Minibinder design against a bacterial DUF4188 domain-containing protein

Target sequence: MTIHHDRLTVSRDEGFVVFLIGARINKWWLIPVVWAVSAAMGRMMRELTADPDSGLLSHESYTGRTTLMIQYWRSHADLHRYARDKEREHAPAWREWIREWGRGALGIWHETYVVEPGSYECFYHHMPAFGLGKVGPLVPATGELKTAAGRLAAGEARRATQRAA

Starting binder sequence: SEFDEELESFSPEHRREMRRAIRAIEKERGKARRRVAMRFLRDLDERIDRADAAGDNALANQLDRMYDVLLRVVKRAAKEEAEAAEANN

The predicted pose of the binder on its target:
């Protein structure tokens, strides 16, 4: 994995959606379900990432007893369509997952943030491409972009220009 | 293993226990592997429940960290076995 040692930020003009989602495995008897979901998840994420029309821009995944997936979506509409399509896919593991959720053996959580154009700042130093940095474009965090305030101000200026166009 | 560095943060006793559990899980495949993992995770769940009931937050947190590592071992194994099955098709 290539590590970029420069101080970097992202200069994306469009809005996007940040979707934080995860689950907590509360009971040991879920292991067969955990196994089935884990076996399927790798293929599913590869397919979504490979499809430019899916609307998934990038993701980061952290696993363990409590999982976290950070997903960056082109739009809320794309995320909503994906969520509906997953409900229609009826694998035995998915039905068991839903049943165990109702029993409290599995915790679930999510948070959705709709980001208006320019209403973000980010910073990477000694990092590989990561999160929104995988979406890009990655640019030097120099001059006006040295500080979080400067990066937010640049985003506001981009938003103002887009509204005038 | 990729967990070796993380295991160094545990007490010597817990580190030895974790190494034994990981080896036992990695030794098996498929359904047998899941059953071995379930045995270790059931034991940890019961010990976490006891530590919580006793108000021993430090122990409960340590046991939860052990549980987290074993779940990651199981999830990795599930992905690897699925990928191997895909490659043979």
């Amino acid at each position: 994995m290539t590590i970029h040692h420069d101080r970097l930020t992202v200069s994306r003009d469009e809005g996007f959606v940040v979707f934080l989602i995860g689950a907590r495995i509360n009971k040991w008897w879920l292991i067969p379900v955990v196994w089935a979901v884990s076996a399927a998840m790798g293929r599913m994420m590869r397919e979504l990432t490979a499809d430019p029309d899916s609307g998934l821009l990038s993701h980061e995944s952290y696993t363990g007893r409590t999982t976290l997936m950070i997903q960056y979506w082109r739009s809320h509409a794309d995320l909503h369509r994906y969520a509906r399509d997953k409900e229609r896919e009826h694998a035995p593991a998915w039905r068991e997952w839903i049943r165990e959720w109702g029993r409290g053996a599995l915790g679930i959580w999510h948070e959705t943030y709709v980001v208006e154009p320019g209403s973000y700042e980010c910073f990477y130093h000694h990092m590989p491409a990561f999160g929104l940095g995988k979406v890009g474009p990655l640019v030097p965090a120099t001059g006006e972009l040295k500080t979080a305030a400067g990066r937010l101000a640049a985003g506001e200026a981009r938003r103002a220009t887009q509204r005038a166009a | 293993s990729e967990f070796d560095e993380e295991l160094e943060s545990f007490s010597p006793e817990h580190r030895r226990e974790m190494r034994r559990a990981i080896r036992a899980i990695e030794k098996e495949r498929g359904k047998a592997r899941r059953r071995v993992a379930m045995r270790f995770l059931r034991d940890l769940d019961e010990r976490i429940d006891r530590a919580d009931a006793a108000g021993d937050n430090a122990l409960a947190n340590q046991l939860d960290r052990m549980y987290d590592v074993l779940l990651r071992v199981v999830k990795r194994a599930a992905k690897e076995e699925a990928e191997a099955a895909e490659a043979n098709n």

All structures and binding changes here are computed, not measured, and come from how a structure prediction model rates each variant's interface.

Trial 1. G30H+D68Q+L71F+A82P is predicted to destabilize the complex severely. In the parent (the best design so far, here the starting binder), loop residue G30 grazes target W35. On binder helix 4, D68 hydrogen-bonds to the backbone of target R65, L71 rests against target I25, G64 and R65, and A82 meets target A39. The variant cannot be placed reliably. Proline may disrupt the helix and phenylalanine may crowd the target, but the mutations cannot be judged separately.

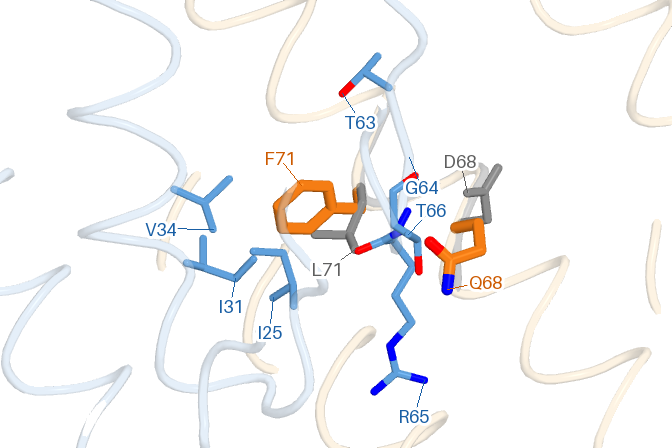
L71F and D68Q laid onto the parent's pose near target I25, G64 and R65, with old side chains gray, new ones orange and target residues blue. Only one of the repeated predictions is pictured each time, with dashes for its possible hydrogen bonds; the text follows the consensus of the predictions, so the two can differ.

Trial 2. K75I is predicted to improve binding. The helix 4 lysine contacts target V34, S38 and T63, and hydrogen-bonds to T63 and the backbone of target G64. Isoleucine gives up those bonds and the S38 contact but stays against V34 and T63, while binder E86 gains packing on target R43. A compact nonpolar side chain probably suits the surface beside V34 better than a flexible charged one. K75I is carried forward.

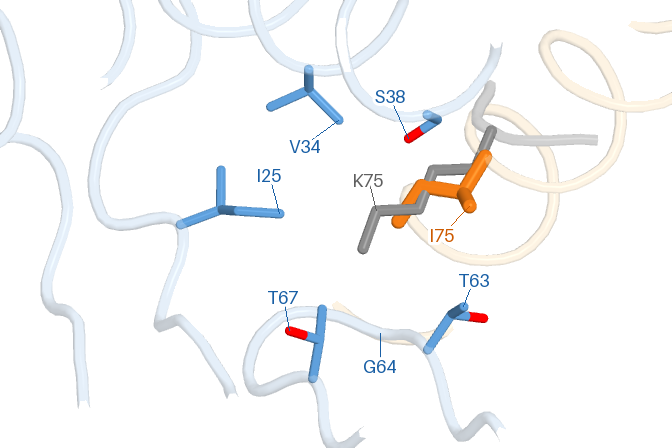
K75I with target V34, S38, T63 and G64.

Trial 3. With R34Q, predicted affinity is higher. Arginine at this helix 3 position touches only target W35, whereas glutamine reaches target I31 as well. The shorter, neutral side chain may settle more easily against this hydrophobic stretch of target helix. The parent now carries R34Q+K75I.

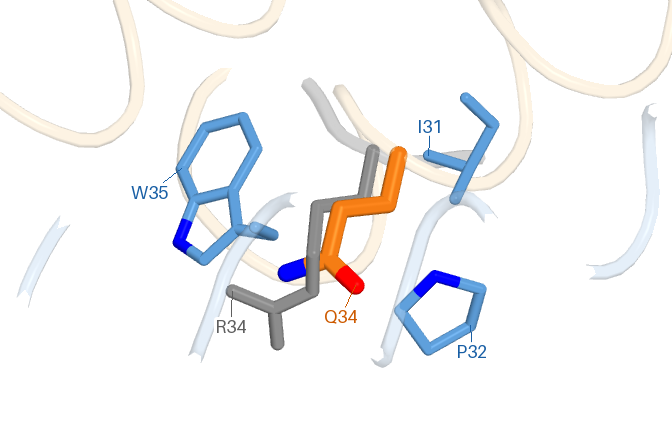
R34Q with target I31, P32 and W35.

Trial 4. Y67F leaves predicted binding essentially unchanged. The helix 4 tyrosine hydrogen-bonds to the backbone of target W28 and lies against target R65. Phenylalanine has no hydroxyl to make that bond, but it keeps the R65 contact and packs against W28. The hydroxyl therefore appears dispensable when the ring remains. The parent keeps Y67.

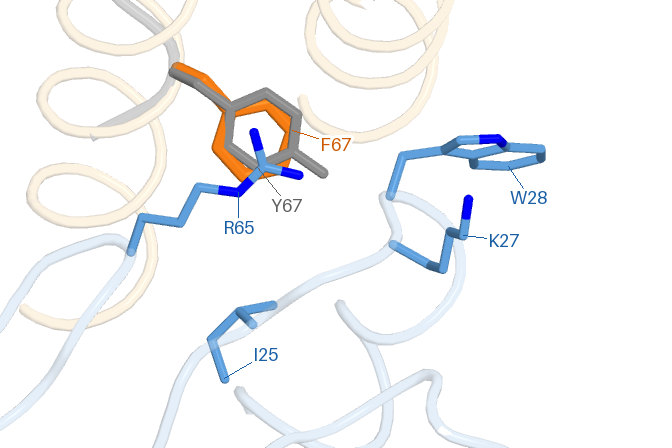
Y67F with target I25, W28 and R65.

Trial 5. Y67L is a much poorer predicted binder. Unlike tyrosine, leucine makes no lasting contact with the target. Binder D45 also loses its hydrogen bond to the backbone of target W28, and binder D45 and D64 lose their salt bridges to target R65. New contacts farther along helix 4, including a hydrogen bond from binder E81 to target W35, do not compensate. Since phenylalanine is tolerated, a large aromatic ring seems to hold this end of the interface together. The mutation is dropped.

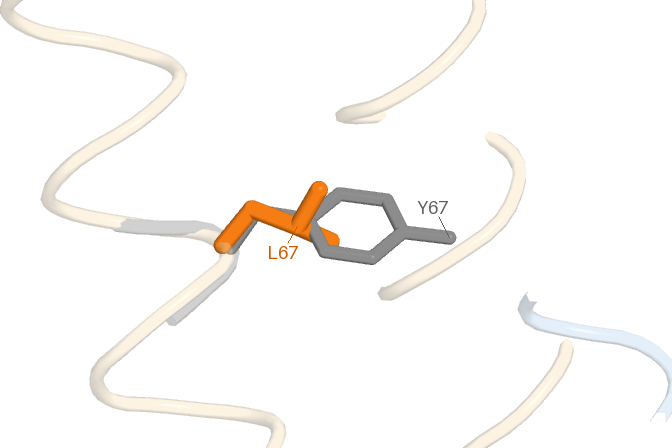
Y67L, with the parent binder laid onto the new pose and no target residue near enough to be drawn.

Trial 6. L41E+R42Y+A77F+E86G is predicted to impair binding greatly. In the parent, helix 3 residues L41 and R42 touch target I31 and W28 respectively. On helix 4, A77 sits against target W35 and E86 forms salt bridges with target R43 and R46. The model finds no convincing arrangement for the variant. A charge beside I31, added bulk at W35 and the loss of an acid facing the arginines could each contribute. The parent stays.

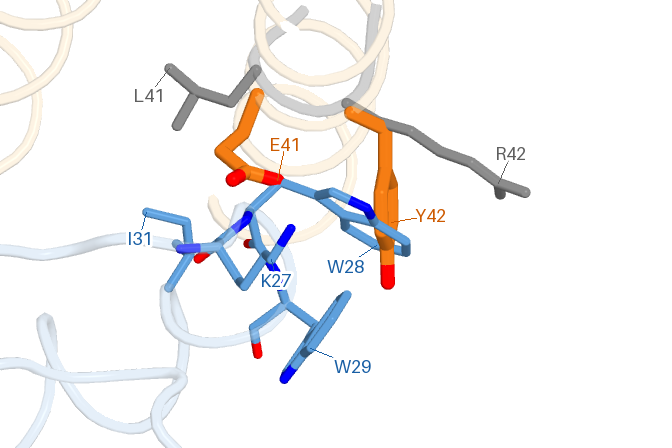
L41E and R42Y laid onto the parent's pose near target W28, W29 and I31.

Trial 7. E83Y is neither superior nor inferior by the score. Late in helix 4, the glutamate's salt bridge with target R46 gives way to tyrosine packing against the same arginine, and binder K79 picks up target S38. Aromatic rings often pair well with arginine, so one interaction may simply substitute for the other. E83 is retained.

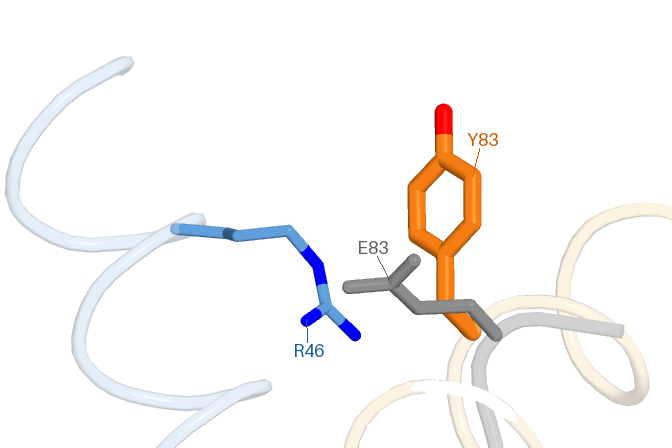
E83Y with target R46.

Trial 8. Predicted affinity is far lower for L41D+L71I+R72L+E86A. In the parent, L41 touches target I31, L71 fits against target I25, G64 and R65, R72 lies along target loop residues T63 and G64, and E86 pairs with target R43 and R46. The variant's position is too uncertain to show new contacts. Like trial 6, it puts an acid at binder position 41 and removes the one at 86, though neither change is isolated. None of the mutations is kept.

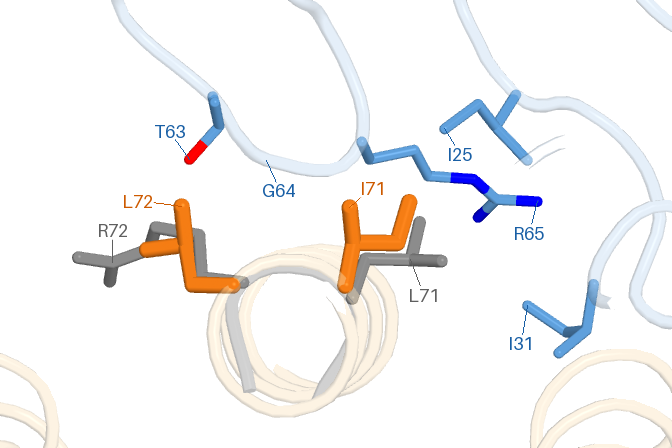
L71I and R72L laid onto the parent's pose near target I25, T63, G64 and R65.

Trial 9. Q34Y+D45R+Y67F+E83R is far inferior by the score. No dependable binding mode emerges to compare with the parent, where Q34 touches target I31 and W35. Y67F is neutral alone, which directs suspicion to the other mutations. D45 on helix 3 hydrogen-bonds to the backbone of target W28 and pairs with target R65, while E83 pairs with target R46. Arginines at these binder positions would face like charges, a plausible but untested cause. The parent is unchanged.

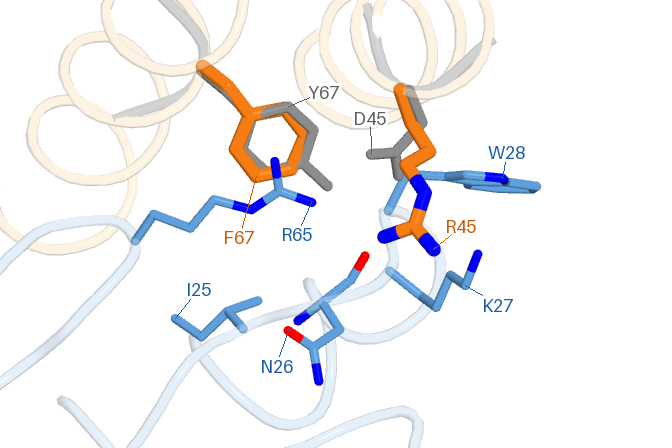
D45R and Y67F laid onto the parent's pose near target K27, W28 and R65.

Trial 10. Q34D+M38W+L71Y+E86Q is predicted to destabilize the complex strongly. The parent's M38, on helix 3, nestles among target W28, I31 and P32, and L71 sits against target I25, G64 and R65. Large rings may not fit either space. The variant also places a charge where Q34 meets target I31 and W35, and neutralizes the E86 partner of target R43 and R46. With no trustworthy model of the complex, these explanations remain guesses. The set is discarded.

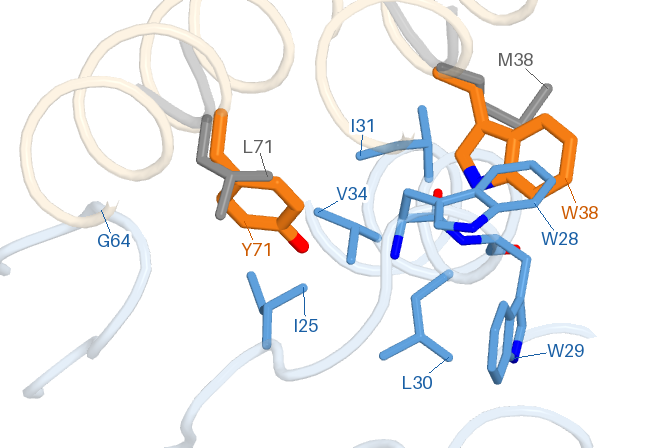
L71Y and M38W laid onto the parent's pose near target I25, W28, I31 and G64.

Trial 11. L41I+D45E+Y67H+E81R makes a far poorer predicted binder. The parent has L41 against target I31, E81 of helix 4 against target W35, and both D45 and Y67 bonded to the backbone of target W28. The variant has no well-defined placement. A longer acid at 45 and a smaller, more polar ring at 67 might upset the arrangement around target W28 and R65, but the other mutations could matter as much. The parent stands.

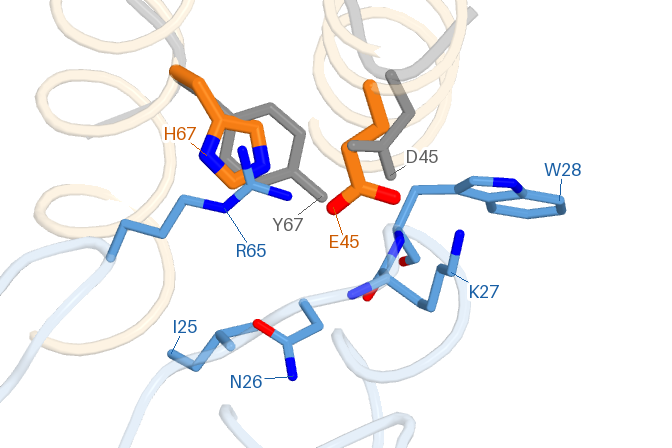
D45E and Y67H laid onto the parent's pose near target K27, W28 and R65.

Trial 12. V74A is predicted to impair binding sharply. In the parent, this helix 4 valine sits against target I31 and W35, which alanine only brushes. Binder D68 and L71 also lose contact with target G64, and binder E83 loses its salt bridge to target R46. Removing the valine's methyl groups probably leaves a gap in the hydrophobic center and loosens the seating of the helix. V74 stays.

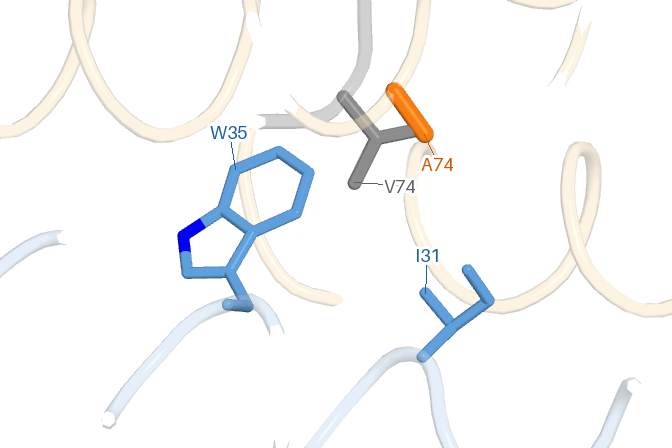
V74A with target I31 and W35.

Trial 13. R42K makes no appreciable difference to predicted affinity. Lysine lies against target W28 just as arginine does. Both offer the tryptophan a long aliphatic stem and a positive tip, so they appear interchangeable at this helix 3 position. The parent keeps R42.

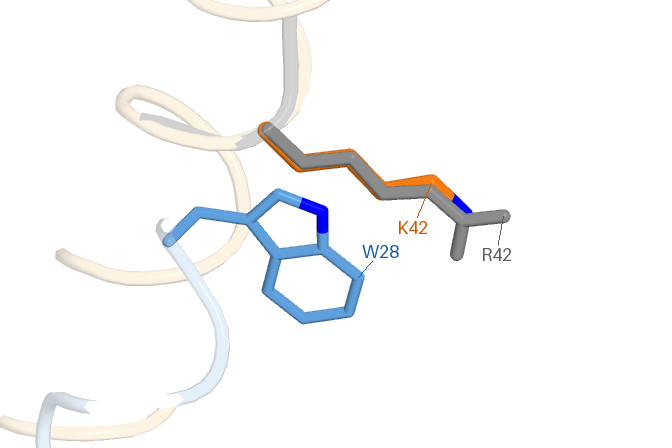
R42K with target W28.

Trial 14. With M38F, predicted affinity is much lower. Methionine contacts target W28, I31 and P32, whereas phenylalanine keeps W28, reaches target W29 and loses the others. The hydrogen bond from binder D45 to the target W28 backbone also disappears. The rigid ring apparently cannot follow a contour that flexible methionine fills, so hydrophobicity alone seems insufficient here. The mutation is set aside.

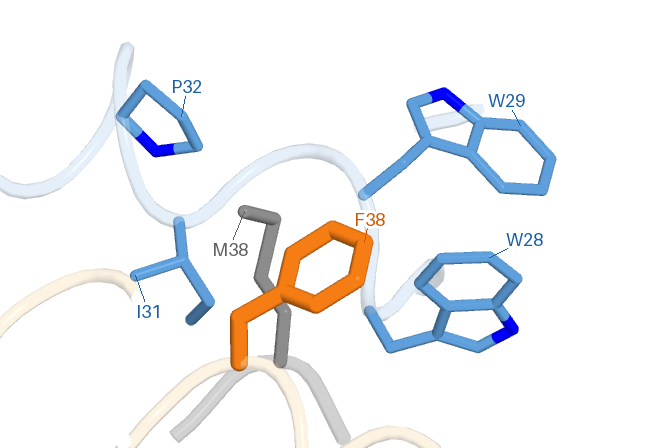
M38F with target W28, W29, I31 and P32.

Trial 15. L41A is about level with the parent by the score. Leucine touches target I31, while alanine touches target W28. Binder A37 and L71 take up contact with I31, although binder Q34 loses it and binder V74 loses target W35. Neighbors seem able to cover for the missing bulk at position 41, unlike at 74. L41 remains in the parent.

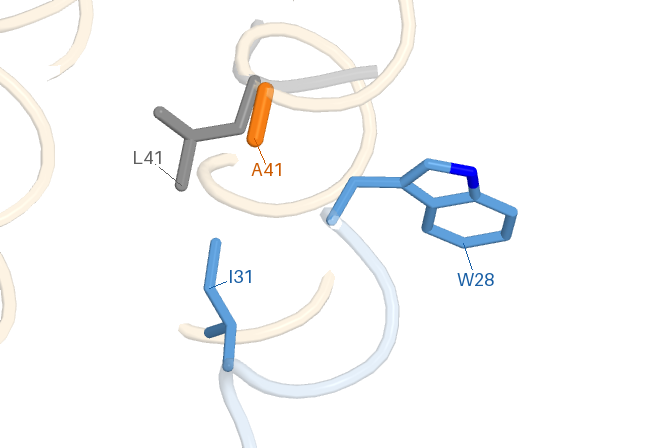
L41A with target W28 and I31.

Trial 16. L41P+L71M+A77V+E86K is predicted to destabilize the complex considerably. Proline loses the leucine's contact with target I31, scarcely reaches target W28 and may distort helix 3, and binder Q34 also leaves I31. K86 replaces salt bridges to target R43 and R46 with a positive charge close to R46. M71 keeps the leucine's contacts and adds I31, and V77 stays against target W35. The proline and the charge reversal are the likeliest liabilities, though neither is tested alone. The parent is retained.

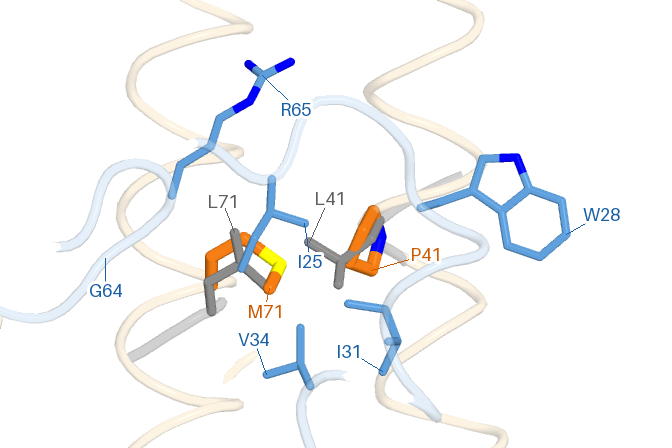
L71M and L41P with target I25, W28, I31, G64 and R65.

Trial 17. E81K is a poorer predicted binder. Glutamate and lysine both lie against target W35, so the contacts do not explain the decline. One possibility is that a positive charge is unwelcome on the part of helix 4 that approaches target R43 and R46. E81 is kept.

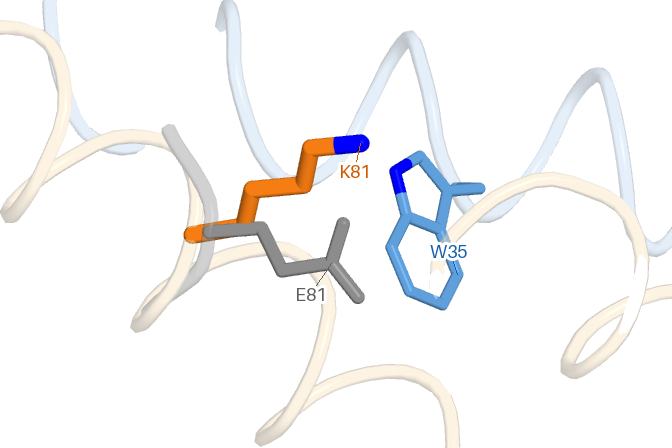
E81K with target W35.

Trial 18. Y67F+D68N+L71M+R72K is predicted to stabilize the complex. On helix 4, F67 exchanges the tyrosine's hydrogen bond for packing on target W28 and still touches target R65. N68 preserves the aspartate's contact with target G64 and its bond to the R65 backbone, which needs no charge. M71 adds target I31 to the leucine's contacts. K72 keeps target T63 but leaves G64, and binder E83 loses its salt bridge to target R46. The methionine's extra reach may help, but no single mutation can be credited, and Y67F alone is neutral. The whole set is carried forward.

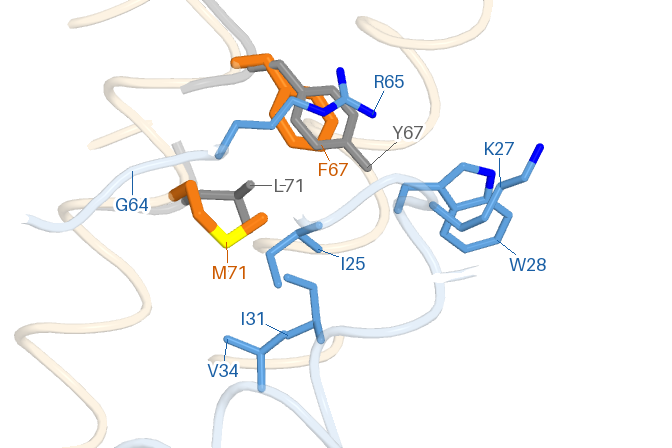
L71M and Y67F with target I25, W28, I31, G64 and R65.

The best design overall is R34Q+Y67F+D68N+L71M+R72K+K75I. It is a far better predicted binder than the starting design, and its interface is modelled with confidence.

Final binder sequence: SEFDEELESFSPEHRREMRRAIRAIEKERGKARQRVAMRFLRDLDERIDRADAAGDNALANQLDRMFNVLMKVVIRAAKEEAEAAEANN

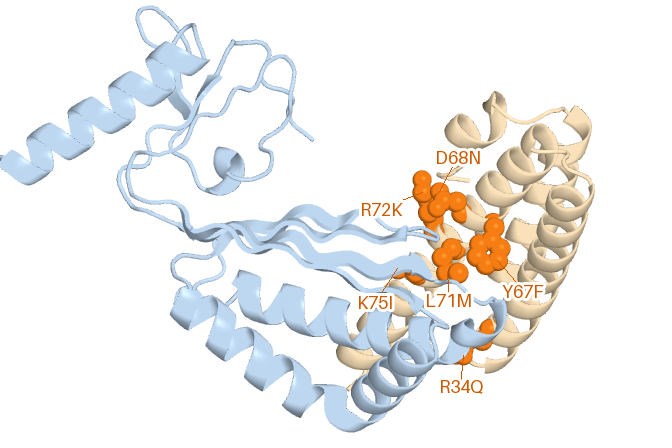
The final complex, with the target pale blue, the binder pale orange and side chains that differ from the start as orange spheres.

The predictions favor a binder whose helices 3 and 4 cover the target's hydrophobic W28, I31, P32 and W35 with closely fitting side chains. At binder position 38 they prefer flexible methionine to phenylalanine, and at 74 valine to alanine. Position 67 needs a large aromatic ring by target W28 and R65, with or without a hydroxyl. Nonpolar isoleucine is favored over lysine at 75, and neutral glutamine over arginine at 34. Methionine at 71, asparagine at 68 and lysine at 72 suit the target's T63 to R65 loop, though they are supported only as a group with F67.

Around that center, the best model keeps binder D45 and D64 paired with target R65, and binder E86 with target R43 and R46, although none of these acids is tested alone. Binder positions 41, 42 and 83 are more forgiving, accepting alanine, lysine and tyrosine respectively. The predictions argue against losing the ring at 67, shrinking 74, and placing phenylalanine at 38 or lysine at 81. More tentatively, since the evidence comes from combined mutations, they disfavor helical prolines, acids at 41, aromatic rings at 71 and positive charges facing the target's arginines.